Substitutions in a nanobody against a stress responsive A/B barrel domain

The target was a stress responsive A/B barrel domain from Eubacteriales: MKHYIIVKFTEGTDVRALAGPVRGIFEETLKIPGIHDLAIRTSNSDRANRYDLMIILDMEKEALAAYDVSEPHLRWKKEYGDRIEKKAIFDCDE

The starting binder was a 123-residue nanobody (VHH): EVQLVESGGGLVQPGGSLTLSCAASGFTLSNDIVAWYRQAPGKKRELVAGIHPSGTTYYMDSVKGRFTISRDNAKNSVYLQMNSLRAEDTAVYYCATAVGYYYSGSLRSTILWGQGTLVTVSS

Co-folded model of the target and the binder:
Amino acid sequence: MKHYIIVKFTEGTDVRALAGPVRGIFEETLKIPGIHDLAIRTSNSDRANRYDLMIILDMEKEALAAYDVSEPHLRWKKEYGDRIEKKAIFDCDE
Amino acid sequence: EVQLVESGGGLVQPGGSLTLSCAASGFTLSNDIVAWYRQAPGKKRELVAGIHPSGTTYYMDSVKGRFTISRDNAKNSVYLQMNSLRAEDTAVYYCATAVGYYYSGSLRSTILWGQGTLVTVSS
């Protein structure tokens, strides 16, 4: 499955500066058995009504529970949770 | 060659206990997350429990309070203590860890599985 984490940060956030540290956090999820690949995309648009960052985990469906309670997931929420204005989660088989 | 070897499975009555072991050979588990999965006949493989190098643990809801995962780095092993066993716990139990590799400059990982150990909970 693919697990999409799509976020918009609060106004004034330097999204390009966040991409490296966020990648460092999510690369630790590749140590979880069943999480195979990571992709991170930053938005190319300055238009309103857009998200800023998309994180994609290619993973076994059974690994989602392990991800939810994992140290990198908890660190993501602790370090960036207050800066997230909107979040969408999308899971699919492809 | 690297491998994970499970042991400790067997036949046990409902309410009984078993300890499963997962030993690594050819590599050191001390920096790895190790998870236990199980697969009952005709069912999907499912997560049971896992342990981080830090000692942080996680469990599926149906085993919380009954199963305890632990790590012994000196023995290069991870253990699953299973208490208050129920018929629905009958399955082949597998330990697993992630093995990282690079492909086209990107970090990826695959699962290293053990061979499995059968646990049967029956009267």

Residues were numbered sequentially along each chain, without an antibody numbering scheme. Every structure and binding outcome below was predicted by computation, and none was measured.

The starting site centred on target L30 to D37, where a helix ran through a loop into a strand. Binder I33 in CDR1, framework Y37 and several CDR3 residues covered this stretch, with S109 hydrogen bonded to the target backbone. Framework L47 and the binder's CDR2 met a second patch, made up of target A65, A66, V69, S70 and E71. Each mutant was compared with the parent sequence, meaning the best design at that point.

1. After G to R at position 100, in CDR3, the binder was predicted to bind tighter. Glycine had made no steady contact, whereas arginine lay against target L30 and K31. Packing by its long aliphatic stem probably outweighed the cost of a positive charge near that lysine. This mutant became the parent sequence.

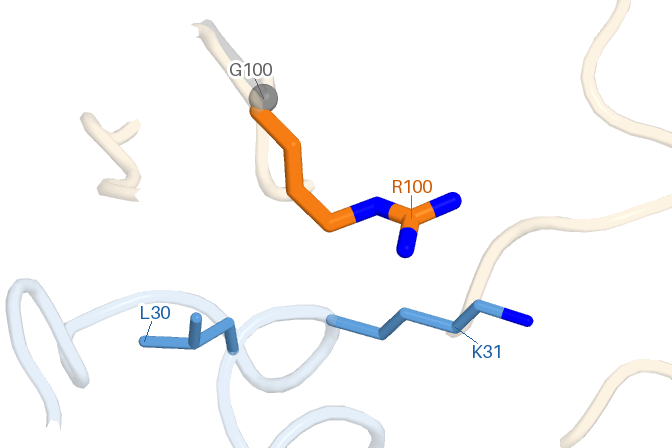
G to R at position 100 beside target L30 and K31, with the old side chain gray, the new one orange and target residues blue. In every panel, a dashed line is a polar contact in that particular model; the discussion ignores those that don't recur across predictions.

2. This mutant carried I to V at position 33, in CDR1, and outperformed the parent sequence in predicted binding. Valine kept the packing on target K31 and I32, added P33, and formed a backbone-to-backbone hydrogen bond with K31. The smaller side chain may have let the loop settle closer. Binder D32 also met target K31, and binder R45 formed a salt bridge with target E62. V33 was carried forward.

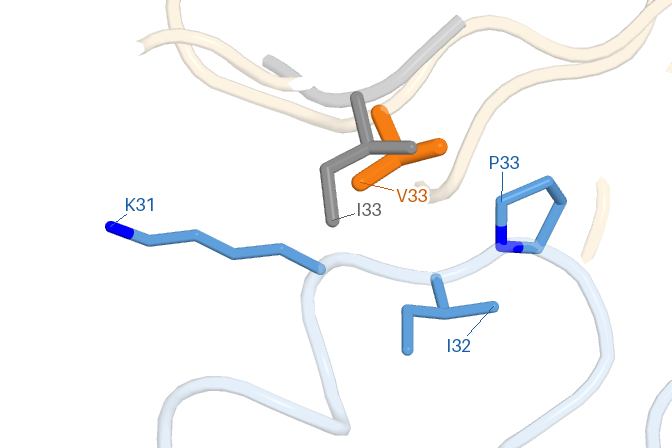
I to V at position 33, with target K31, I32 and P33.

3. The mutant with L to W at position 107, in CDR3, was expected to bind less tightly than the parent sequence. Leucine had rested on target L30, while tryptophan only grazed E27, L30 and D37, suggesting that the broad ring could not use the same surface. The salt bridge from binder R45 also disappeared. L107 was retained.

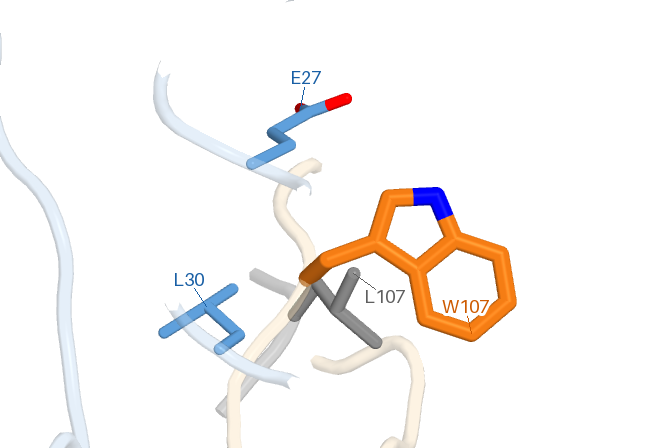
L to W at position 107, with target E27 and L30.

4. With S to T at position 109, in CDR3, predicted affinity sank far below that of the parent sequence. Serine had packed against target L30 and hydrogen bonded to its backbone, while its own backbone paired with target H36. The mutant could not be placed reliably on the target. Threonine preserved the hydroxyl, so its extra methyl may have crowded a close fit. S109 stayed.

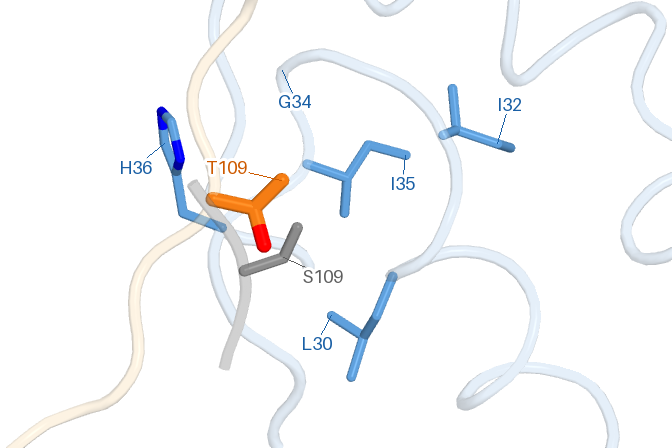
S to T at position 109, with target L30, I32, G34, I35 and H36.

5. After R to W at position 100, the binder was predicted to bind more loosely. Tryptophan still covered target L30 and K31 and added a hydrogen bond to the L30 backbone. However, binder D32 lost its packing, V33 its backbone hydrogen bond and R45 its salt bridge. Those losses may have outweighed the gains, which included new contacts from binder L47 and H52. R100 was kept.

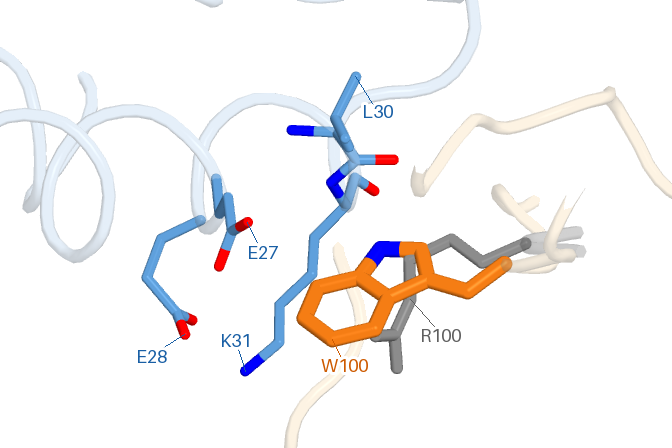
R to W at position 100, with target E27, E28, L30 and K31.

6. The binder carrying R to K at position 108, in CDR3, roughly matched the parent sequence in predicted binding. Both side chains lay against target D37, and lysine formed a salt bridge with it, as arginine had in the starting design. Either long, positive residue seemed to suit this acidic spot. The parent sequence was unchanged.

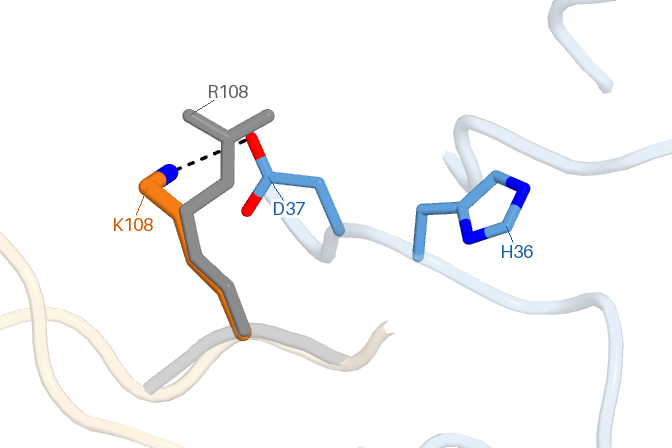
R to K at position 108, with target H36 and D37.

7. The mutant combining T to I at position 97 with L to W at position 107, both in CDR3, was expected to bind less tightly. Position 97 only brushed target P33 with either side chain. Tryptophan again exchanged leucine's packing on target L30 for glancing contacts. It had been unfavorable alone in mutant 3, and I97 did not rescue it. Neither substitution was kept.

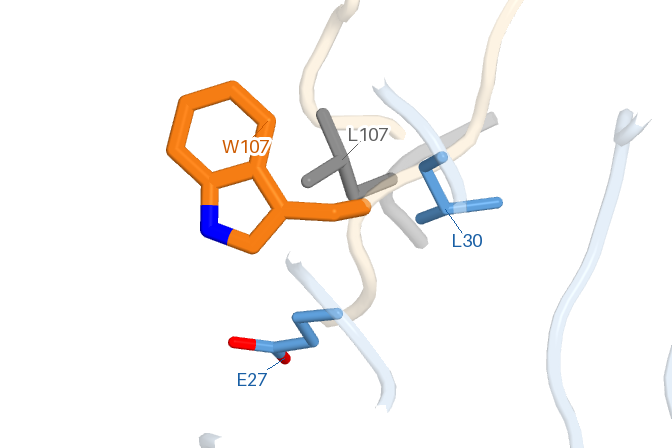
L to W at position 107, with target E27 and L30.

8. With Y to S at position 58, in CDR2, and S to G at position 109, computed affinity fell far below that of the parent sequence. No dependable bound arrangement emerged. The pair removed both the ring that had covered target A66 and V69 and the hydroxyl beside the target L30 backbone. Either loss could have been responsible, and both substitutions were dropped.

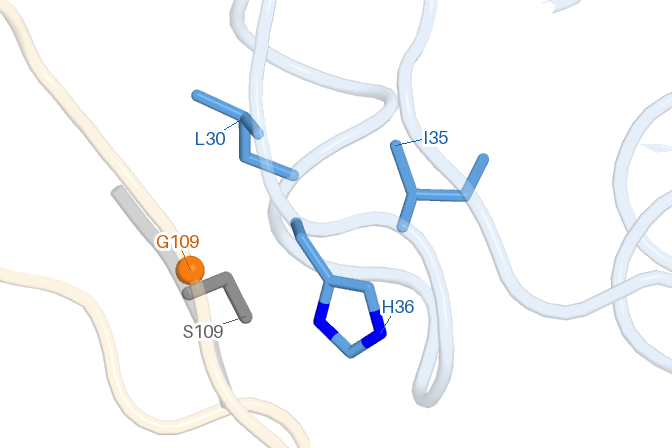
S to G at position 109, with target L30, I35 and H36.

9. After H to S at position 52 and T to N at position 56, both in CDR2, modelled binding was looser. Asparagine reproduced threonine's hydrogen bond and packing with target E71. Serine also hydrogen bonded to E71 but lacked histidine's packing on target S70 and E71. Loss of the ring was a plausible cause, although neither substitution was tested alone. The parent sequence stood.

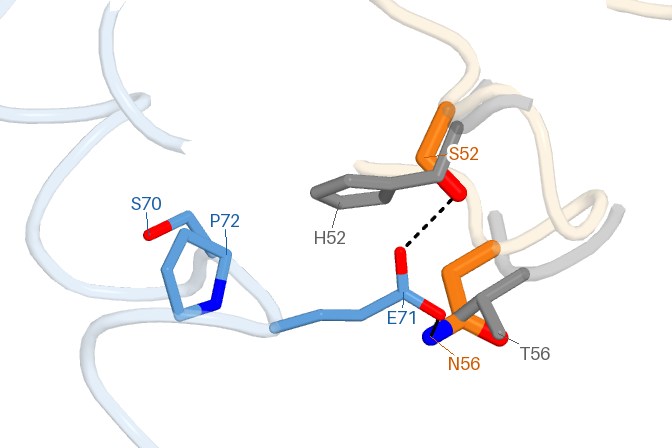
H to S at position 52 and T to N at position 56, with target S70, E71 and P72.

10. This mutant carried H to F at position 52 and I to K at position 111, in CDR3, and was predicted to outperform the parent sequence. Phenylalanine gave up histidine's contacts with target E71 and packed against I32, A66 and S70, a largely nonpolar surface suited to its ring. Lysine kept isoleucine's contact with target P33, left G34 and H36, and formed a salt bridge with E60.

Elsewhere, binder A35 reached target P33 and binder L47 engaged target E62, while the D32 packing, V33 backbone bond and R45 salt bridge gained in mutant 2 were lost. The benefit could not be assigned to either substitution alone, and both entered the parent sequence.

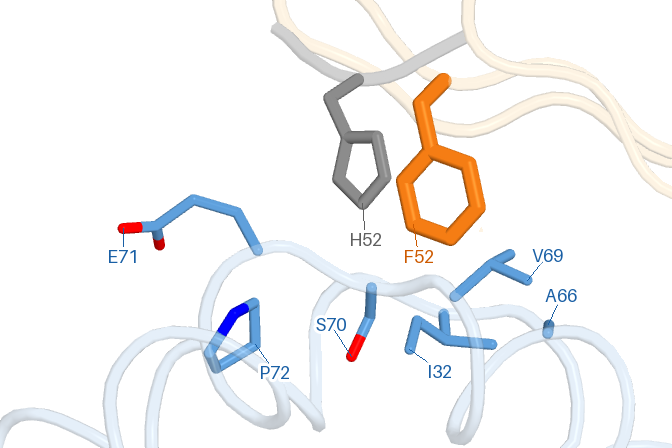
H to F at position 52, with target I32, A66 and V69 through P72.

11. The mutant with L to V at position 107 and K to S at position 111 was expected to bind far less tightly than the new parent sequence. Valine still touched target L30 but no longer E27. Serine hydrogen bonded to the target G34 backbone in place of lysine's contacts with P33 and E60. Both side chains were shorter, so lost reach may have mattered at either site. Neither was adopted.

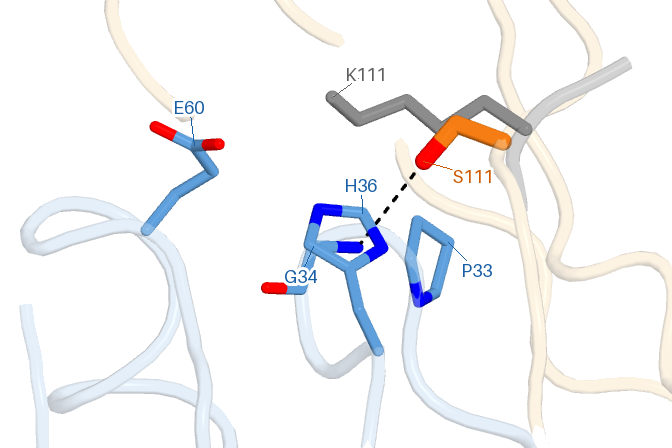
K to S at position 111, with target P33, G34, H36 and E60.

12. With T to D at position 56 and K to T at position 111, predicted affinity dropped far below that of the parent sequence. The binder sat differently on the target. Position 56 left target V69 for salt bridges with R75 and K78, while position 111 left target P33 and E60 for A65 and V69. The new charge pairs apparently did not compensate for leaving the earlier arrangement. The mutant was set aside.

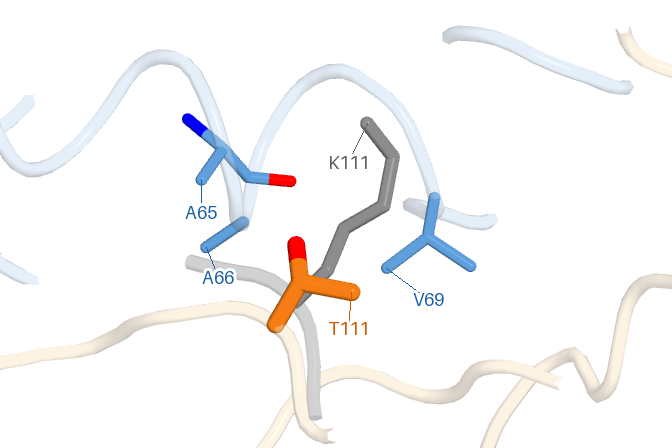
K to T at position 111, with target A65, A66 and V69 and the parent binder overlaid on the mutant's pose.

13. After D to N at position 32, in CDR1, and K to T at position 111, the binder was predicted to hold the target more loosely. Neither residue at position 32 made a lasting contact. Threonine only skimmed target G34 and H36, losing the P33 packing and E60 salt bridge, which made position 111 the likelier cause. D32 and K111 remained in the binder.

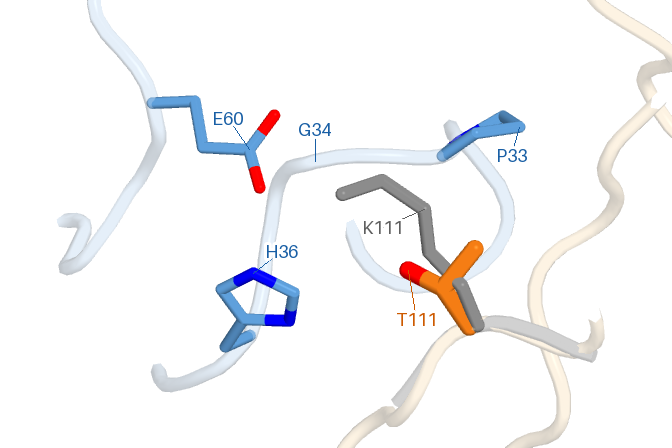
K to T at position 111, with target P33, G34, H36 and E60.

14. The binder carrying R to W at position 100 and K to F at position 111 greatly underperformed the parent sequence in predicted binding. Tryptophan kept contact with target L30 but lost K31. Phenylalanine lay against target P33, G34 and E60 but could not pair with the glutamate's charge. Since W100 had been unfavorable alone in an earlier parent, both substitutions may have contributed. Neither was carried forward.

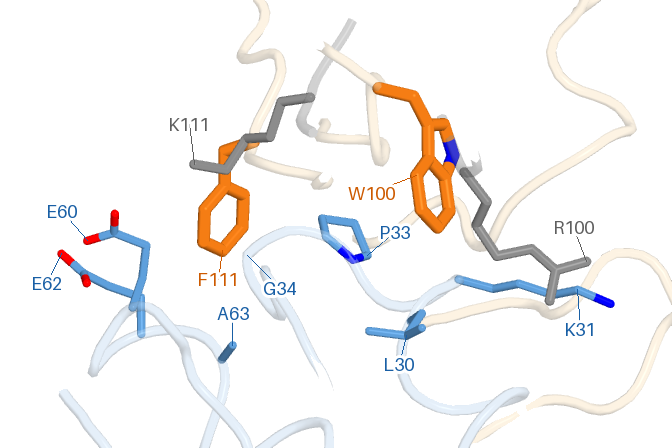
K to F at position 111 and R to W at position 100, with target residues including L30, K31, P33 and E60.

15. The mutant with S to H at position 109 was expected to bind far less tightly. Histidine preserved the hydrogen bonds to target L30 and H36, added one to the I35 backbone, and spread across P33, G34 and I35. Binder L47 lost its hydrogen bond to target E62, and binder A98 lost contact with target P33. The contacts did not readily explain so large a drop, though crowding was possible. Serine was retained.

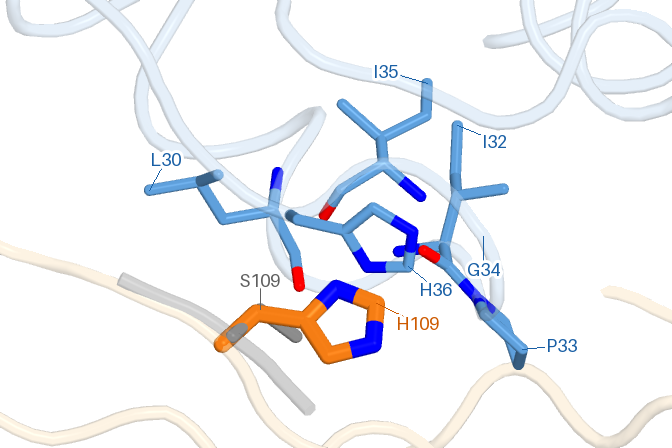
S to H at position 109, with target L30 and I32 through H36.

16. With T to I at position 56, predicted affinity stayed about level with the parent sequence. Both branched side chains rested on target V69, and no other contact changed. The threonine hydroxyl, no longer bonded to target E71 in this parent, appeared dispensable. T56 was left in place.

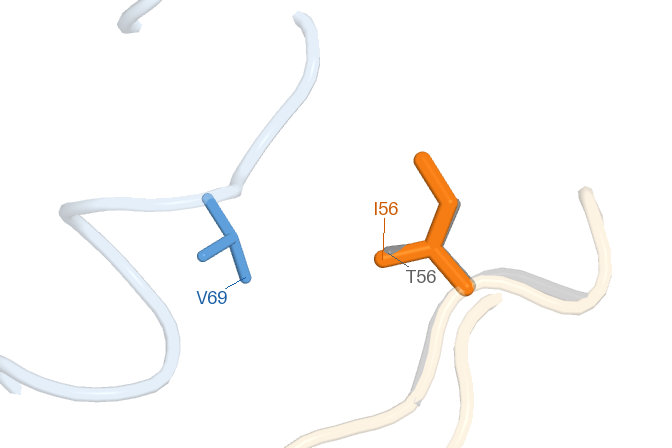
T to I at position 56, with target V69.

17. After A to Y at position 98, in CDR3, predicted binding was far looser. Alanine had fitted against target K31 and P33, and the mutant had no trustworthy placement. A space that suited a methyl group probably could not take a phenol ring. A98 was kept.

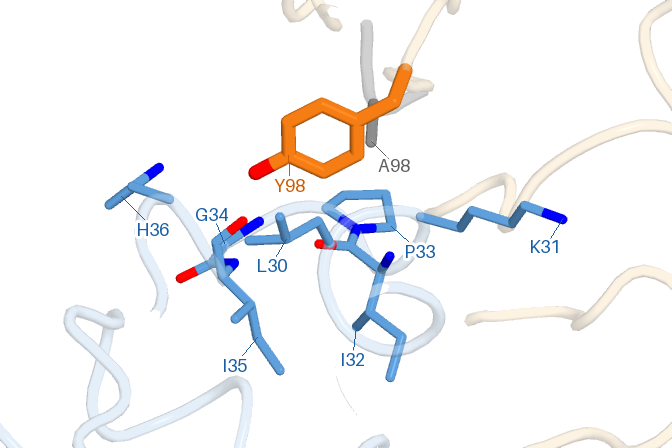
A to Y at position 98, overlaid on the parent's pose, with target L30 through H36.

18. This mutant carried S to F at position 109 and fell far short of the parent sequence in computed binding. Its position on the target was too uncertain to assign contacts. Phenylalanine removed the hydroxyl and added bulk where serine had nestled between target L30 and H36, consistent with limited room there. The substitution was discarded.

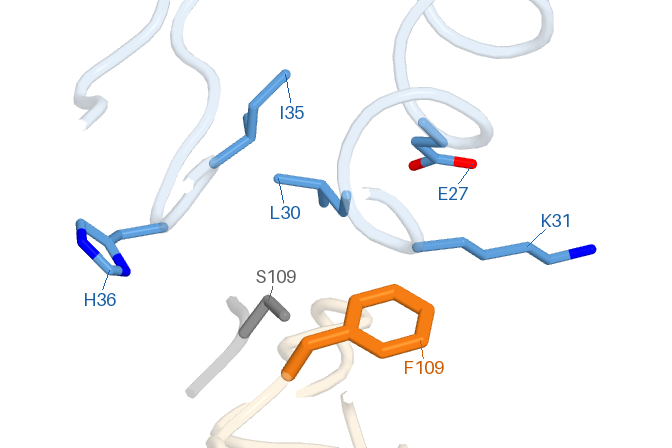
S to F at position 109, with target E27, L30, K31, I35 and H36.

19. The mutant with V to Q at position 33 was expected to bind much less tightly. Glutamine kept contact with target I32 and P33 but lost K31, while binder Y58 gained contact with target V69. A longer, polar side chain may have been poorly suited to this compact, nonpolar patch. V33 stayed.

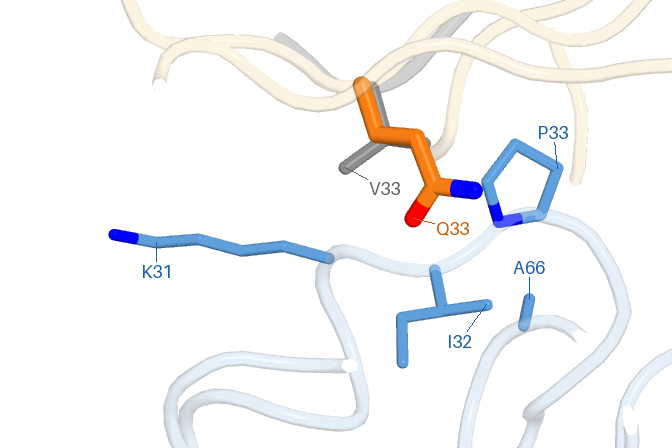
V to Q at position 33, with target K31, I32, P33 and A66.

The best design overall was mutant 10, which combined I to V at position 33, H to F at position 52, G to R at position 100 and I to K at position 111. It was predicted to bind far better than the starting design, and its interface was modelled with confidence.

Its sequence was: EVQLVESGGGLVQPGGSLTLSCAASGFTLSNDVVAWYRQAPGKKRELVAGIFPSGTTYYMDSVKGRFTISRDNAKNSVYLQMNSLRAEDTAVYYCATAVRYYYSGSLRSTKLWGQGTLVTVSS

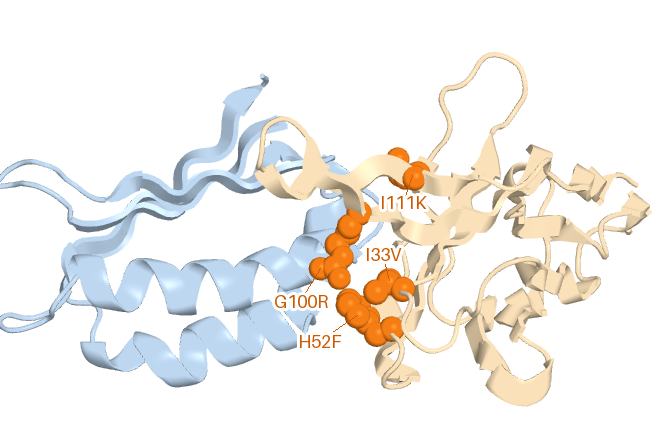
The final complex, with the target pale blue, the binder pale orange and side chains that differ from the start as orange spheres.

The predictions favored a close fit of small binder residues along target L30 to H36. Serine at position 109 bonded to the target backbone, and every mutant that replaced it fared far worse. Alanine at 98 and valine at 33 supplied compact, nonpolar packing around target K31 and P33.

Around that centre, the models favored arginine at binder position 100 across target L30 and K31, leucine at 107 on target L30, and arginine or lysine at 108 beside target D37. Phenylalanine at 52, against target I32, A66 and S70, was favored jointly with lysine at 111, which reached target E60. Binder L47 and Y58 completed the second patch, where position 56 accepted threonine or isoleucine.

The predictions argued against added bulk at binder positions 98 and 109, glutamine at 33, and tryptophan at 100 or 107. They also disfavored every mutant that gave up K111, although each carried a second substitution. Side chains of fitting size and charge appeared to matter more than additional contacts.